Q: The target is a bacterial acylphosphatase, with this sequence: MTHRQIQTHVLVTGRVQGVSYRAATRKMALQLNLRGWVRNLPDGRVEAVFAGVEPSVHAMVAWCQRGPLHAAVSDVATARQPIEAFSGFDIRPTPPAPQDPPDAATE

The starting binder is an antibody Fv, with these sequences: VH: QVQLQQWGAGLLKPSETLSLTCAVYGGSLIGYFFSWIRQPPGKGLEWIGEIFYTGVADYNPSLKSRVTMSVDTSKNQFSLKVSSVTAADTAVYFCARDPAGSQFPDVWGKGTTVTVSS VL: QSVLTQPPSASGTPGQRVSISCSGSSSNIGRLNVWWYQQLPGTAPKLLIFDNDKRPSGVPDRFSGSKSGTSASLAISGLRSEDEADYYCAAVDESLDEKVFGTGTKVTVL

Computed backbone of the complex, before any changes:
Amino acid sequence: MTHRQIQTHVLVTGRVQGVSYRAATRKMALQLNLRGWVRNLPDGRVEAVFAGVEPSVHAMVAWCQRGPLHAAVSDVATARQPIEAFSGFDIRPTPPAPQDPPDAATE
Amino acid sequence: QVQLQQWGAGLLKPSETLSLTCAVYGGSLIGYFFSWIRQPPGKGLEWIGEIFYTGVADYNPSLKSRVTMSVDTSKNQFSLKVSSVTAADTAVYFCARDPAGSQFPDVWGKGTTVTVSS
Amino acid sequence: QSVLTQPPSASGTPGQRVSISCSGSSSNIGRLNVWWYQQLPGTAPKLLIFDNDKRPSGVPDRFSGSKSGTSASLAISGLRSEDEADYYCAAVDESLDEKVFGTGTKVTVL
Repeated sequence: MTHRQIQTHVLVTGRVQGVSYRAATRKMALQLNLRGWVRNLPDGRVEAVFAGVEPSVHAMVAWCQRGPLHAAVSDVATARQPIEAFSGFDIRPTPPAPQDPPDAATE
Repeated sequence: QVQLQQWGAGLLKPSETLSLTCAVYGGSLIGYFFSWIRQPPGKGLEWIGEIFYTGVADYNPSLKSRVTMSVDTSKNQFSLKVSSVTAADTAVYFCARDPAGSQFPDVWGKGTTVTVSS
Repeated sequence: QSVLTQPPSASGTPGQRVSISCSGSSSNIGRLNVWWYQQLPGTAPKLLIFDNDKRPSGVPDRFSGSKSGTSASLAISGLRSEDEADYYCAAVDESLDEKVFGTGTKVTVL
């Protein structure tokens, strides 16, 4: 009955920022008893990590294919990860855009 | 081919609860959104709401206080209830399935005529 | 009350091209995709066009969709008697937070 715990990393491409995608993701994840996080990326994608029982993670990934009412998803890329401990499901800040390393001449 | 069959009581008195059921044949509920849409006589289509196969629903804001949808995965069915009906709820009611990743249906039931008498 | 407005009717003779407009706003067609449905008398709607201009398998290529700005259009080329039906556009509206269907257009083949 109870499936093993798994963790899946997800990248969502499309019209997915500015459409309440992160809020809707958190709402669905909590209703599925999932842990992890969701955030916007500087390149316009949405990134998430979902951890929980395998059928619930699969349901969450299926939901991501459409997202909230205002979204237009073109791709959902997934990758299995080693399971981590999360205390809940958080919306995280957008990370900085990738940048070149600072000049080696900095003192 | 996926097909939808729907049924429920077609004649109601004001204040009663409308209850309709839709069964999915030739496919599974798993991974899909399902909708109810209605059409009053001689008028256009109105979206009532949708439900994901897990049981999580979103409703038309103008109807939300009176509408409940549910899923029974063991029977491959989903259902609609509309409470406190009036003559304004007289319509043909359609169940429908969205394709994966889509906001609008590609498969529809044949419709159930519901009349709310006085 | 629909925010997607269509002409109530359109007509043509067999072989003609008929176009049906769907006028929306920046809260729907201006930002989101459009679907089109055909409803033959006494039947459920049938999907004709999804994602603005794509046809499902089995829909003839004489049906075509387009959008520009806040409006969309369905064109029926080579009109046939079996095309006599009601036609509805559909889109999500961000302001209303709902899925909406257009007011509908009855196509008559003369």

Where do the two meet?

A: Every structure here is a model, and every gain, loss or neutral result is a computational estimate, not a measurement. HC and LC denote the binder's heavy and light chains, each numbered sequentially rather than by an antibody scheme.

The HC covers a helical surface of the target. In CDR-H2, Phe52 rests against target Ala62 and Trp63, Tyr53 against Ala59, Thr54 against Leu32, and Val56 against Met28 and Gln31. Target Arg66 forms salt bridges with HC Glu50 and Asp98 and also meets HC Phe33 and Gln103. The LC reaches target Leu69 and His70 in a loop and Arg15 on a strand.

Each mutant is compared with the baseline, meaning the best design so far.

Q: What does HC Y53N do?

A: It is far inferior by the score. The tyrosine lies against target Ala59, whereas asparagine finds no stable partner. HC Phe52 also loses its contact with target Ala62, although HC Thr54 picks up target Met28. A short polar side chain probably cannot cover this nonpolar patch of helix as the ring does. Tyrosine stays.

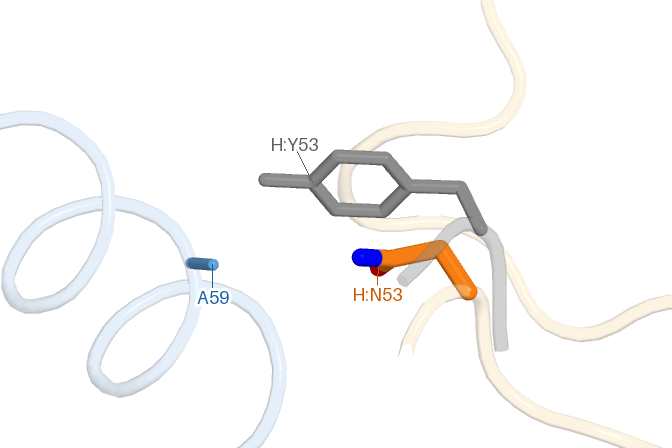
HC Y53N is shown beside target Ala59, with the old side chain in gray, the new one in orange and the target in blue. Dashes in these pictures mark polar contacts in a single prediction; some don't hold up in repeat predictions, and the text doesn't count them.

Q: How about LC E94Y, in CDR-L3?

A: That is a predicted loss, so the baseline stands. The glutamate forms a salt bridge with target Arg15 and leans on His70, and tyrosine keeps only the His70 contact. This mutant alone cannot tell us whether the missing charge or the bulky ring is responsible.

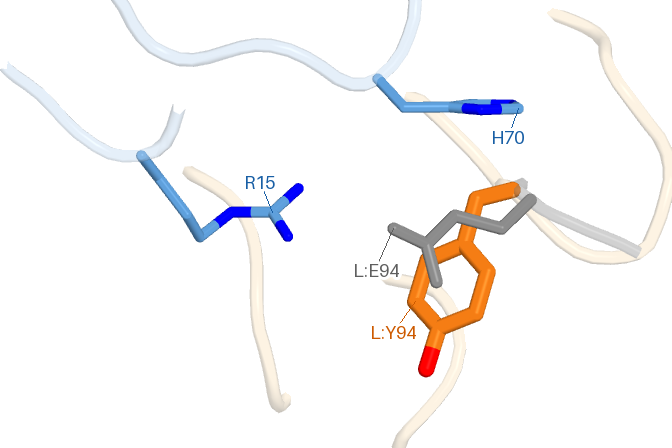
LC E94Y is shown with target Arg15 and His70.

Q: What if HC F33E and HC Y53W are made together?

A: The pair gives a large predicted loss and is dropped. In the baseline, HC Phe33 of CDR-H1 sits against target Trp63 and Arg66, and HC Tyr53 covers target Ala59. The mutant cannot be placed reliably on the target, so its contacts are unknown. Putting a charge where a ring meets tryptophan could be costly, as could enlarging the other ring, but the effects cannot be separated.

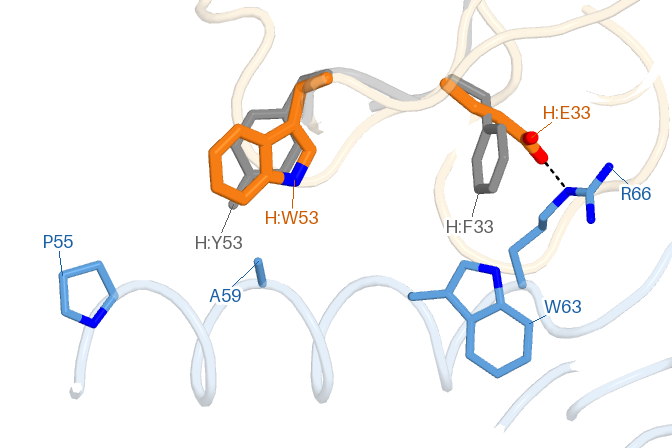
HC F33E and Y53W are shown with target Pro55, Ala59, Trp63 and Arg66.

Q: And HC G101Y with LC V92Q?

A: This mutant is far inferior by the score, and neither change is kept. HC Gly101, in CDR-H3, only grazes target Gln65 and Arg66, while LC Val92 makes a nonpolar contact with target Leu69. The model gives no trustworthy arrangement for the mutant. The loop may need glycine's small size or flexibility, or Leu69 may be poorly served by a polar neighbor.

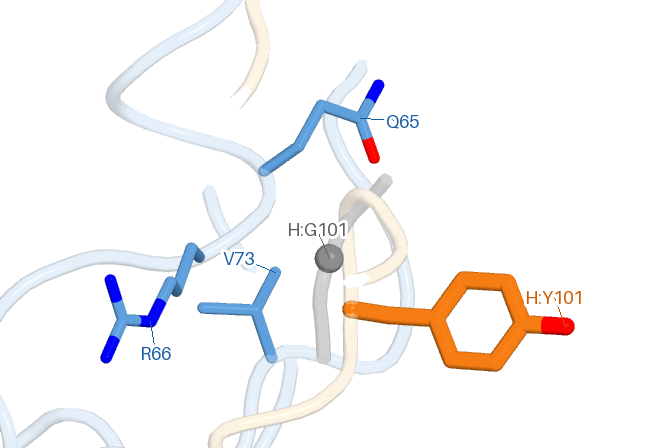
HC G101Y is shown with target Gln65, Arg66 and Val73.

Q: What happens with HC Q103H, also in CDR-H3?

A: It is a predicted gain and becomes the baseline. Glutamine lies against target Arg66 and Leu69, hydrogen bonding to Arg66 and to the backbone of Pro68 and Leu69. Histidine keeps the packing, but its hydrogen bonds go to the backbone of Leu69 and Ala71. The salt bridge from HC Asp98 to target Arg66 disappears as well. A compact, less flexible side chain may suit this target loop, though the contacts do not establish that.

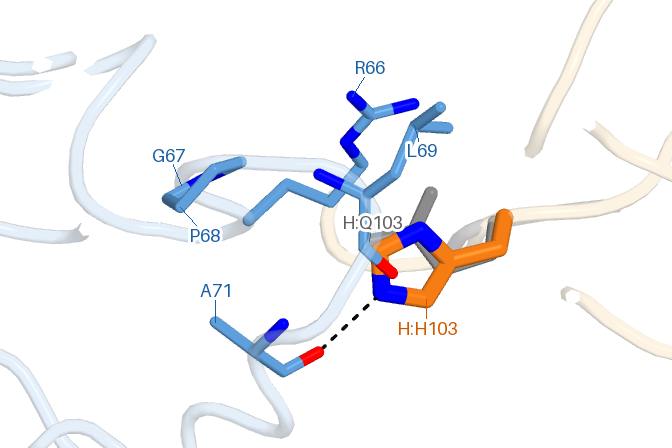
HC Q103H is shown with target Arg66, Gly67, Pro68, Leu69 and Ala71.

Q: How does the adjacent change, HC S102E, fare?

A: It is inferior by the score, so serine stays. Both serine and glutamate merely brush target Arg66, and the added acid forms no salt bridge of its own. HC Asp98 actually regains its bridge to that arginine, which leaves the result unexplained by the contacts.

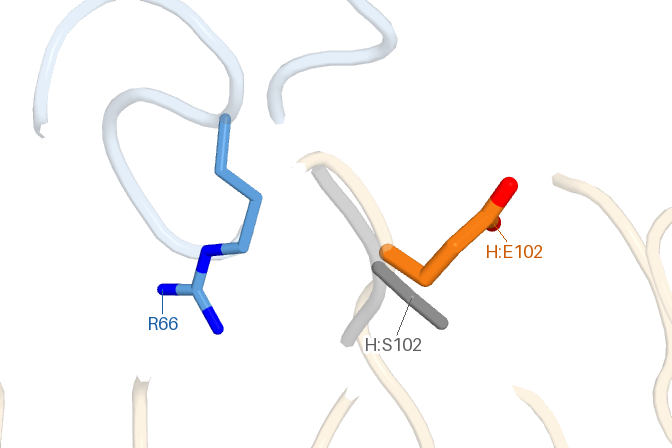
HC S102E is shown with target Arg66.

Q: What about HC H103R?

A: That brings a large predicted loss, and histidine remains. Arginine still lies against target Arg66 and Leu69, and its backbone partners now include target Arg66 and Pro68 as well as Leu69 and Ala71. However, it places a positive charge close to that of Arg66. The repulsion plausibly outweighs the added hydrogen bonds.

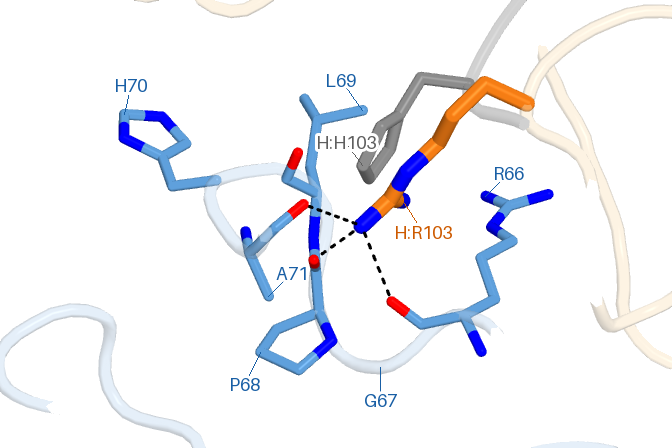
HC H103R is shown with the target stretch from Arg66 to Ala71.

Q: Suppose HC V56A is combined with LC K99D?

A: The combination is far inferior by the score and is set aside. HC Val56 ordinarily covers target Met28 and Gln31, while LC Lys99 rests on target Leu69 with its charge near Arg66. Aspartate might seem a better neighbor for an arginine, but both changes shorten side chains that provide packing. The mutant's position on the target is too uncertain to check that idea or to blame either change.

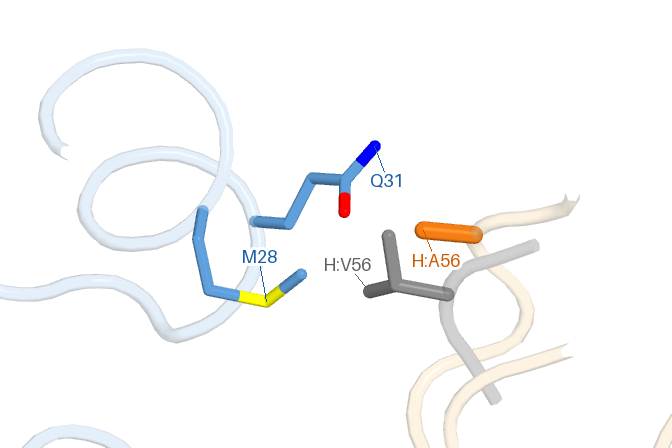
HC V56A is shown with target Met28 and Gln31.

Q: And LC E94L together with LC K99Q?

A: They produce a large predicted loss, leaving the baseline as it is. Leucine keeps the contact with target His70 but gives up the salt bridge to Arg15. Glutamine keeps the contact with target Leu69 and removes the like charge near Arg66. Any relief from that repulsion is evidently not enough, and the share of each change is unknown.

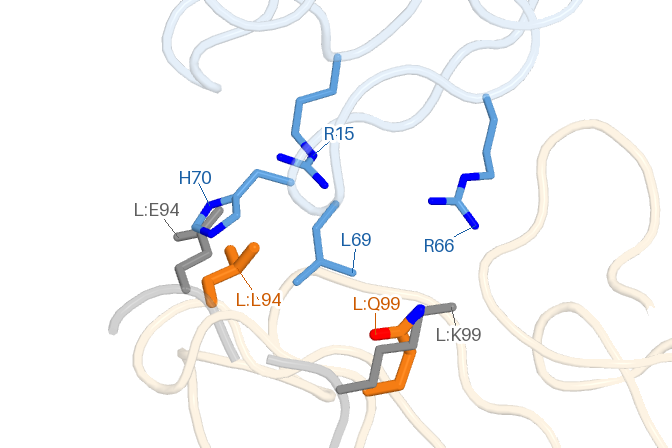
LC E94L and K99Q are shown with target Arg15, Arg66, Leu69 and His70.

Q: What is the result of HC F52M?

A: It is far inferior by the score, and phenylalanine is retained. In the current baseline, the ring nestles against target Met28, Ala62 and Trp63. With methionine, no dependable model of the complex emerges. Since both residues are hydrophobic, the likely inference is that this spot favors a broad, rigid ring over a flexible chain.

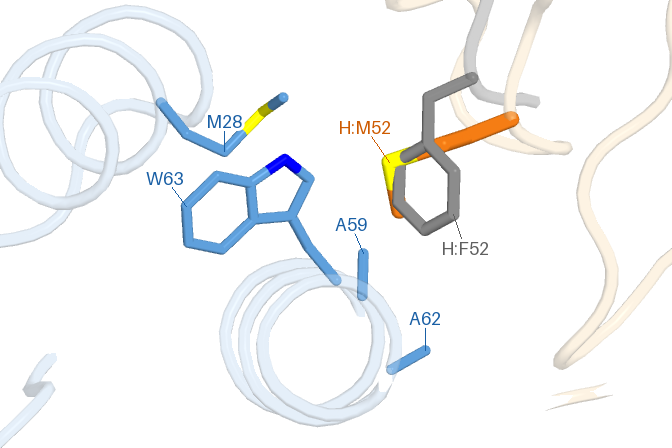
HC F52M is shown with target Met28, Ala59, Ala62 and Trp63.

Q: How does HC T54V compare?

A: It is superior by the score and joins HC His103 in the baseline. Threonine and valine both touch target Leu32, so the partner is the same. Valine has nearly the same branched shape, with a methyl in place of the hydroxyl, which probably makes a better match for leucine's nonpolar side chain.

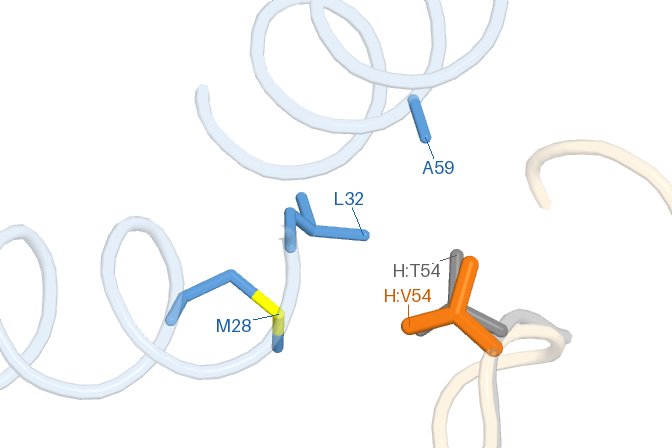
HC T54V is shown with target Met28, Leu32 and Ala59.

Q: What about HC G31N, in CDR-H1?

A: It is about level by the score, so glycine stays. Glycine only skims target Ala62, and asparagine makes fuller contact with it. That added contact brings no clear predicted benefit.

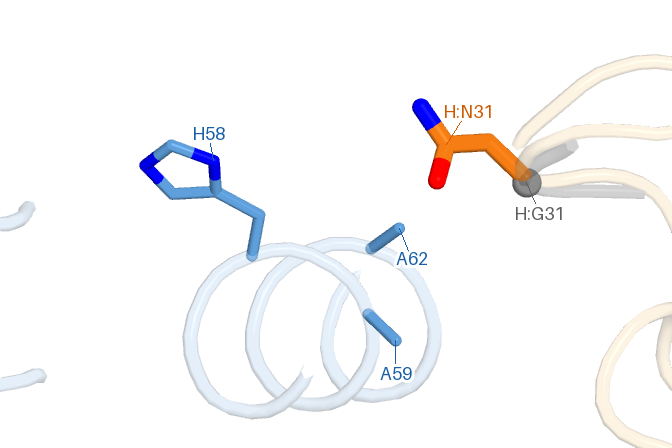
HC G31N is shown with target His58, Ala59 and Ala62.

Q: What does LC E94I do?

A: The prediction is essentially neutral, and the change is not adopted. Isoleucine keeps the contact with target His70 and loses the salt bridge to Arg15, just as tyrosine and leucine do. The bridge therefore looks dispensable, at least in this baseline. The earlier losses may reflect side-chain shape, the different baselines or, for leucine, the accompanying LC K99Q.

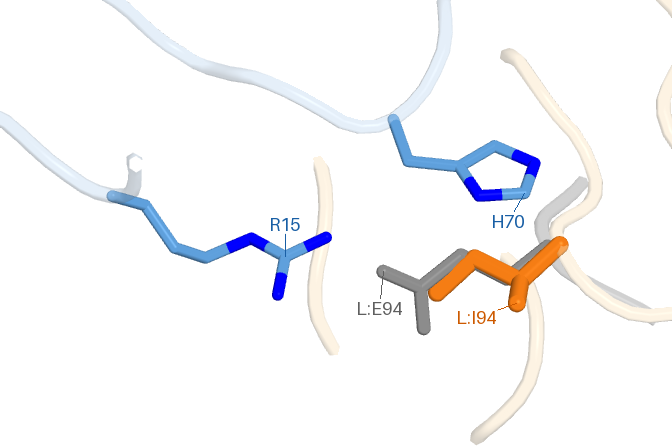
LC E94I is shown with target Arg15 and His70.

Q: What if HC A100K and HC H103P are made together?

A: This mutant is a predicted gain, and both changes enter the baseline. HC Ala100 has no lasting contact with the target, and lysine only just reaches Gln65. Proline gives up histidine's hydrogen bonds to the backbone of target Leu69 and Ala71, and touches Arg66 and Leu69 only lightly. These sparser contacts do not account for the gain. Proline might hold CDR-H3 in a useful shape, but neither change is tested alone, so the credit belongs to the pair.

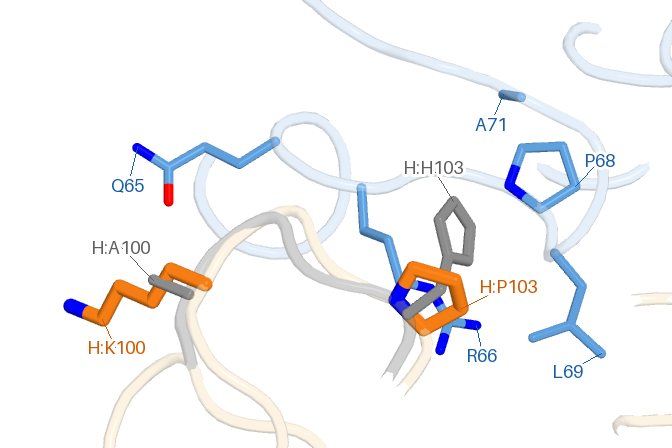
HC A100K and H103P are shown with target Gln65, Arg66, Pro68, Leu69 and Ala71.

Q: How does HC F33Y fare?

A: It is roughly unchanged by the score, and phenylalanine stays. Either ring lies against target Trp63 and Arg66, and tyrosine adds a hydrogen bond to Trp63. That bond may do little more than repay the cost of taking the hydroxyl out of water.

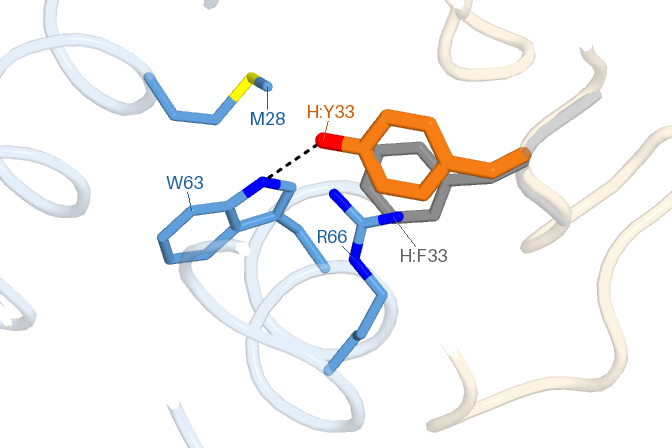
HC F33Y is shown with target Met28, Trp63 and Arg66.

Q: And HC V56I?

A: There is no clear predicted gain or loss, so valine is kept. Both side chains cover target Met28 and Gln31. The site seems to have room for the extra carbon without offering it a new partner.

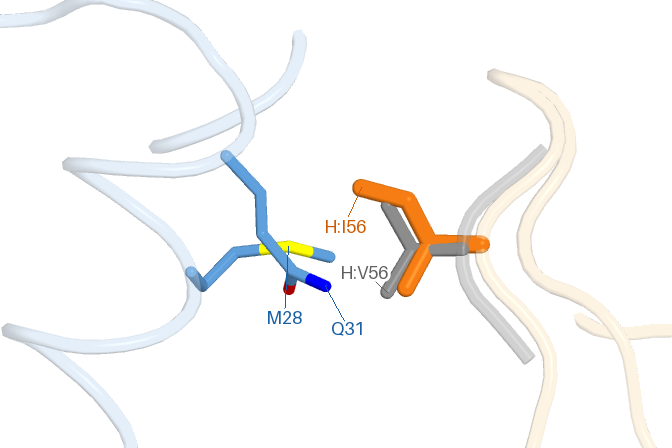
HC V56I is shown with target Met28 and Gln31.

Q: What happens with HC V54M?

A: It is inferior by the score, and valine remains. Valine sits against target Leu32, whereas the longer methionine leaves that residue for Ala59. Taken with the threonine comparison, this suggests that the position favors a short, branched, nonpolar side chain that stays on Leu32.

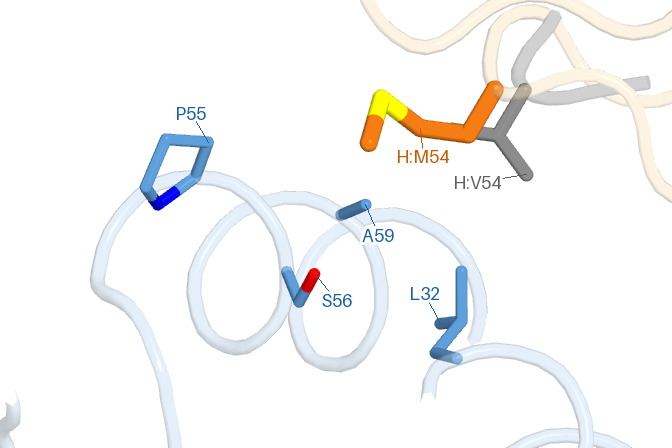
HC V54M is shown with target Leu32, Pro55, Ser56 and Ala59.

Q: Which design is best overall?

A: It is the one carrying HC T54V, A100K and Q103P, the last reached by way of histidine, with the LC unchanged. It is far superior to the start by the score, and its interface is modelled with confidence, although real binding is unknown.

Its sequences are: VH: QVQLQQWGAGLLKPSETLSLTCAVYGGSLIGYFFSWIRQPPGKGLEWIGEIFYVGVADYNPSLKSRVTMSVDTSKNQFSLKVSSVTAADTAVYFCARDPKGSPFPDVWGKGTTVTVSS VL: QSVLTQPPSASGTPGQRVSISCSGSSSNIGRLNVWWYQQLPGTAPKLLIFDNDKRPSGVPDRFSGSKSGTSASLAISGLRSEDEADYYCAAVDESLDEKVFGTGTKVTVL

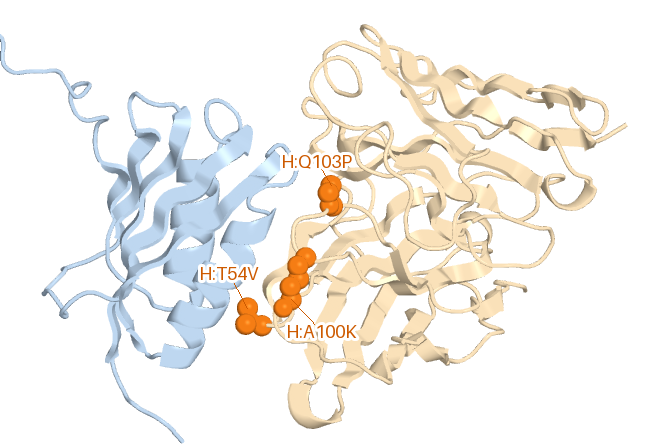
The whole final complex is shown with the target in pale blue, the binder in pale orange and the side chains that differ from the start as orange spheres.

Q: What does this target want from a binder?

A: On the target's helices, the predictions favor well-fitted rings and nonpolar side chains. That means phenylalanine at HC 52 against Met28, Ala62 and Trp63, tyrosine at HC 53 over Ala59, and valine at HC 54 on Leu32. Valine and isoleucine serve about equally at HC 56, as do phenylalanine and tyrosine at HC 33.

The best model pairs target Arg66 with the acids HC Glu50 and Asp98, though neither is varied. Nearby, the predictions favor HC Pro103 together with Lys100. Target Leu69 is covered by LC Val92 and Lys99, and every mutant altering either fares much worse, always with a second change present. Target His70 meets LC Leu32, Glu94 and Asp97, and isoleucine can stand in for that glutamate.

The predictions argue against asparagine at HC 53, methionine at HC 52 or 54, glutamate at HC 102, tyrosine at LC 94, and arginine at HC 103 beside target Arg66. They favor preserving the aromatic contacts and matching each side chain's size and polarity to its neighbors over adding hydrogen bonds for their own sake.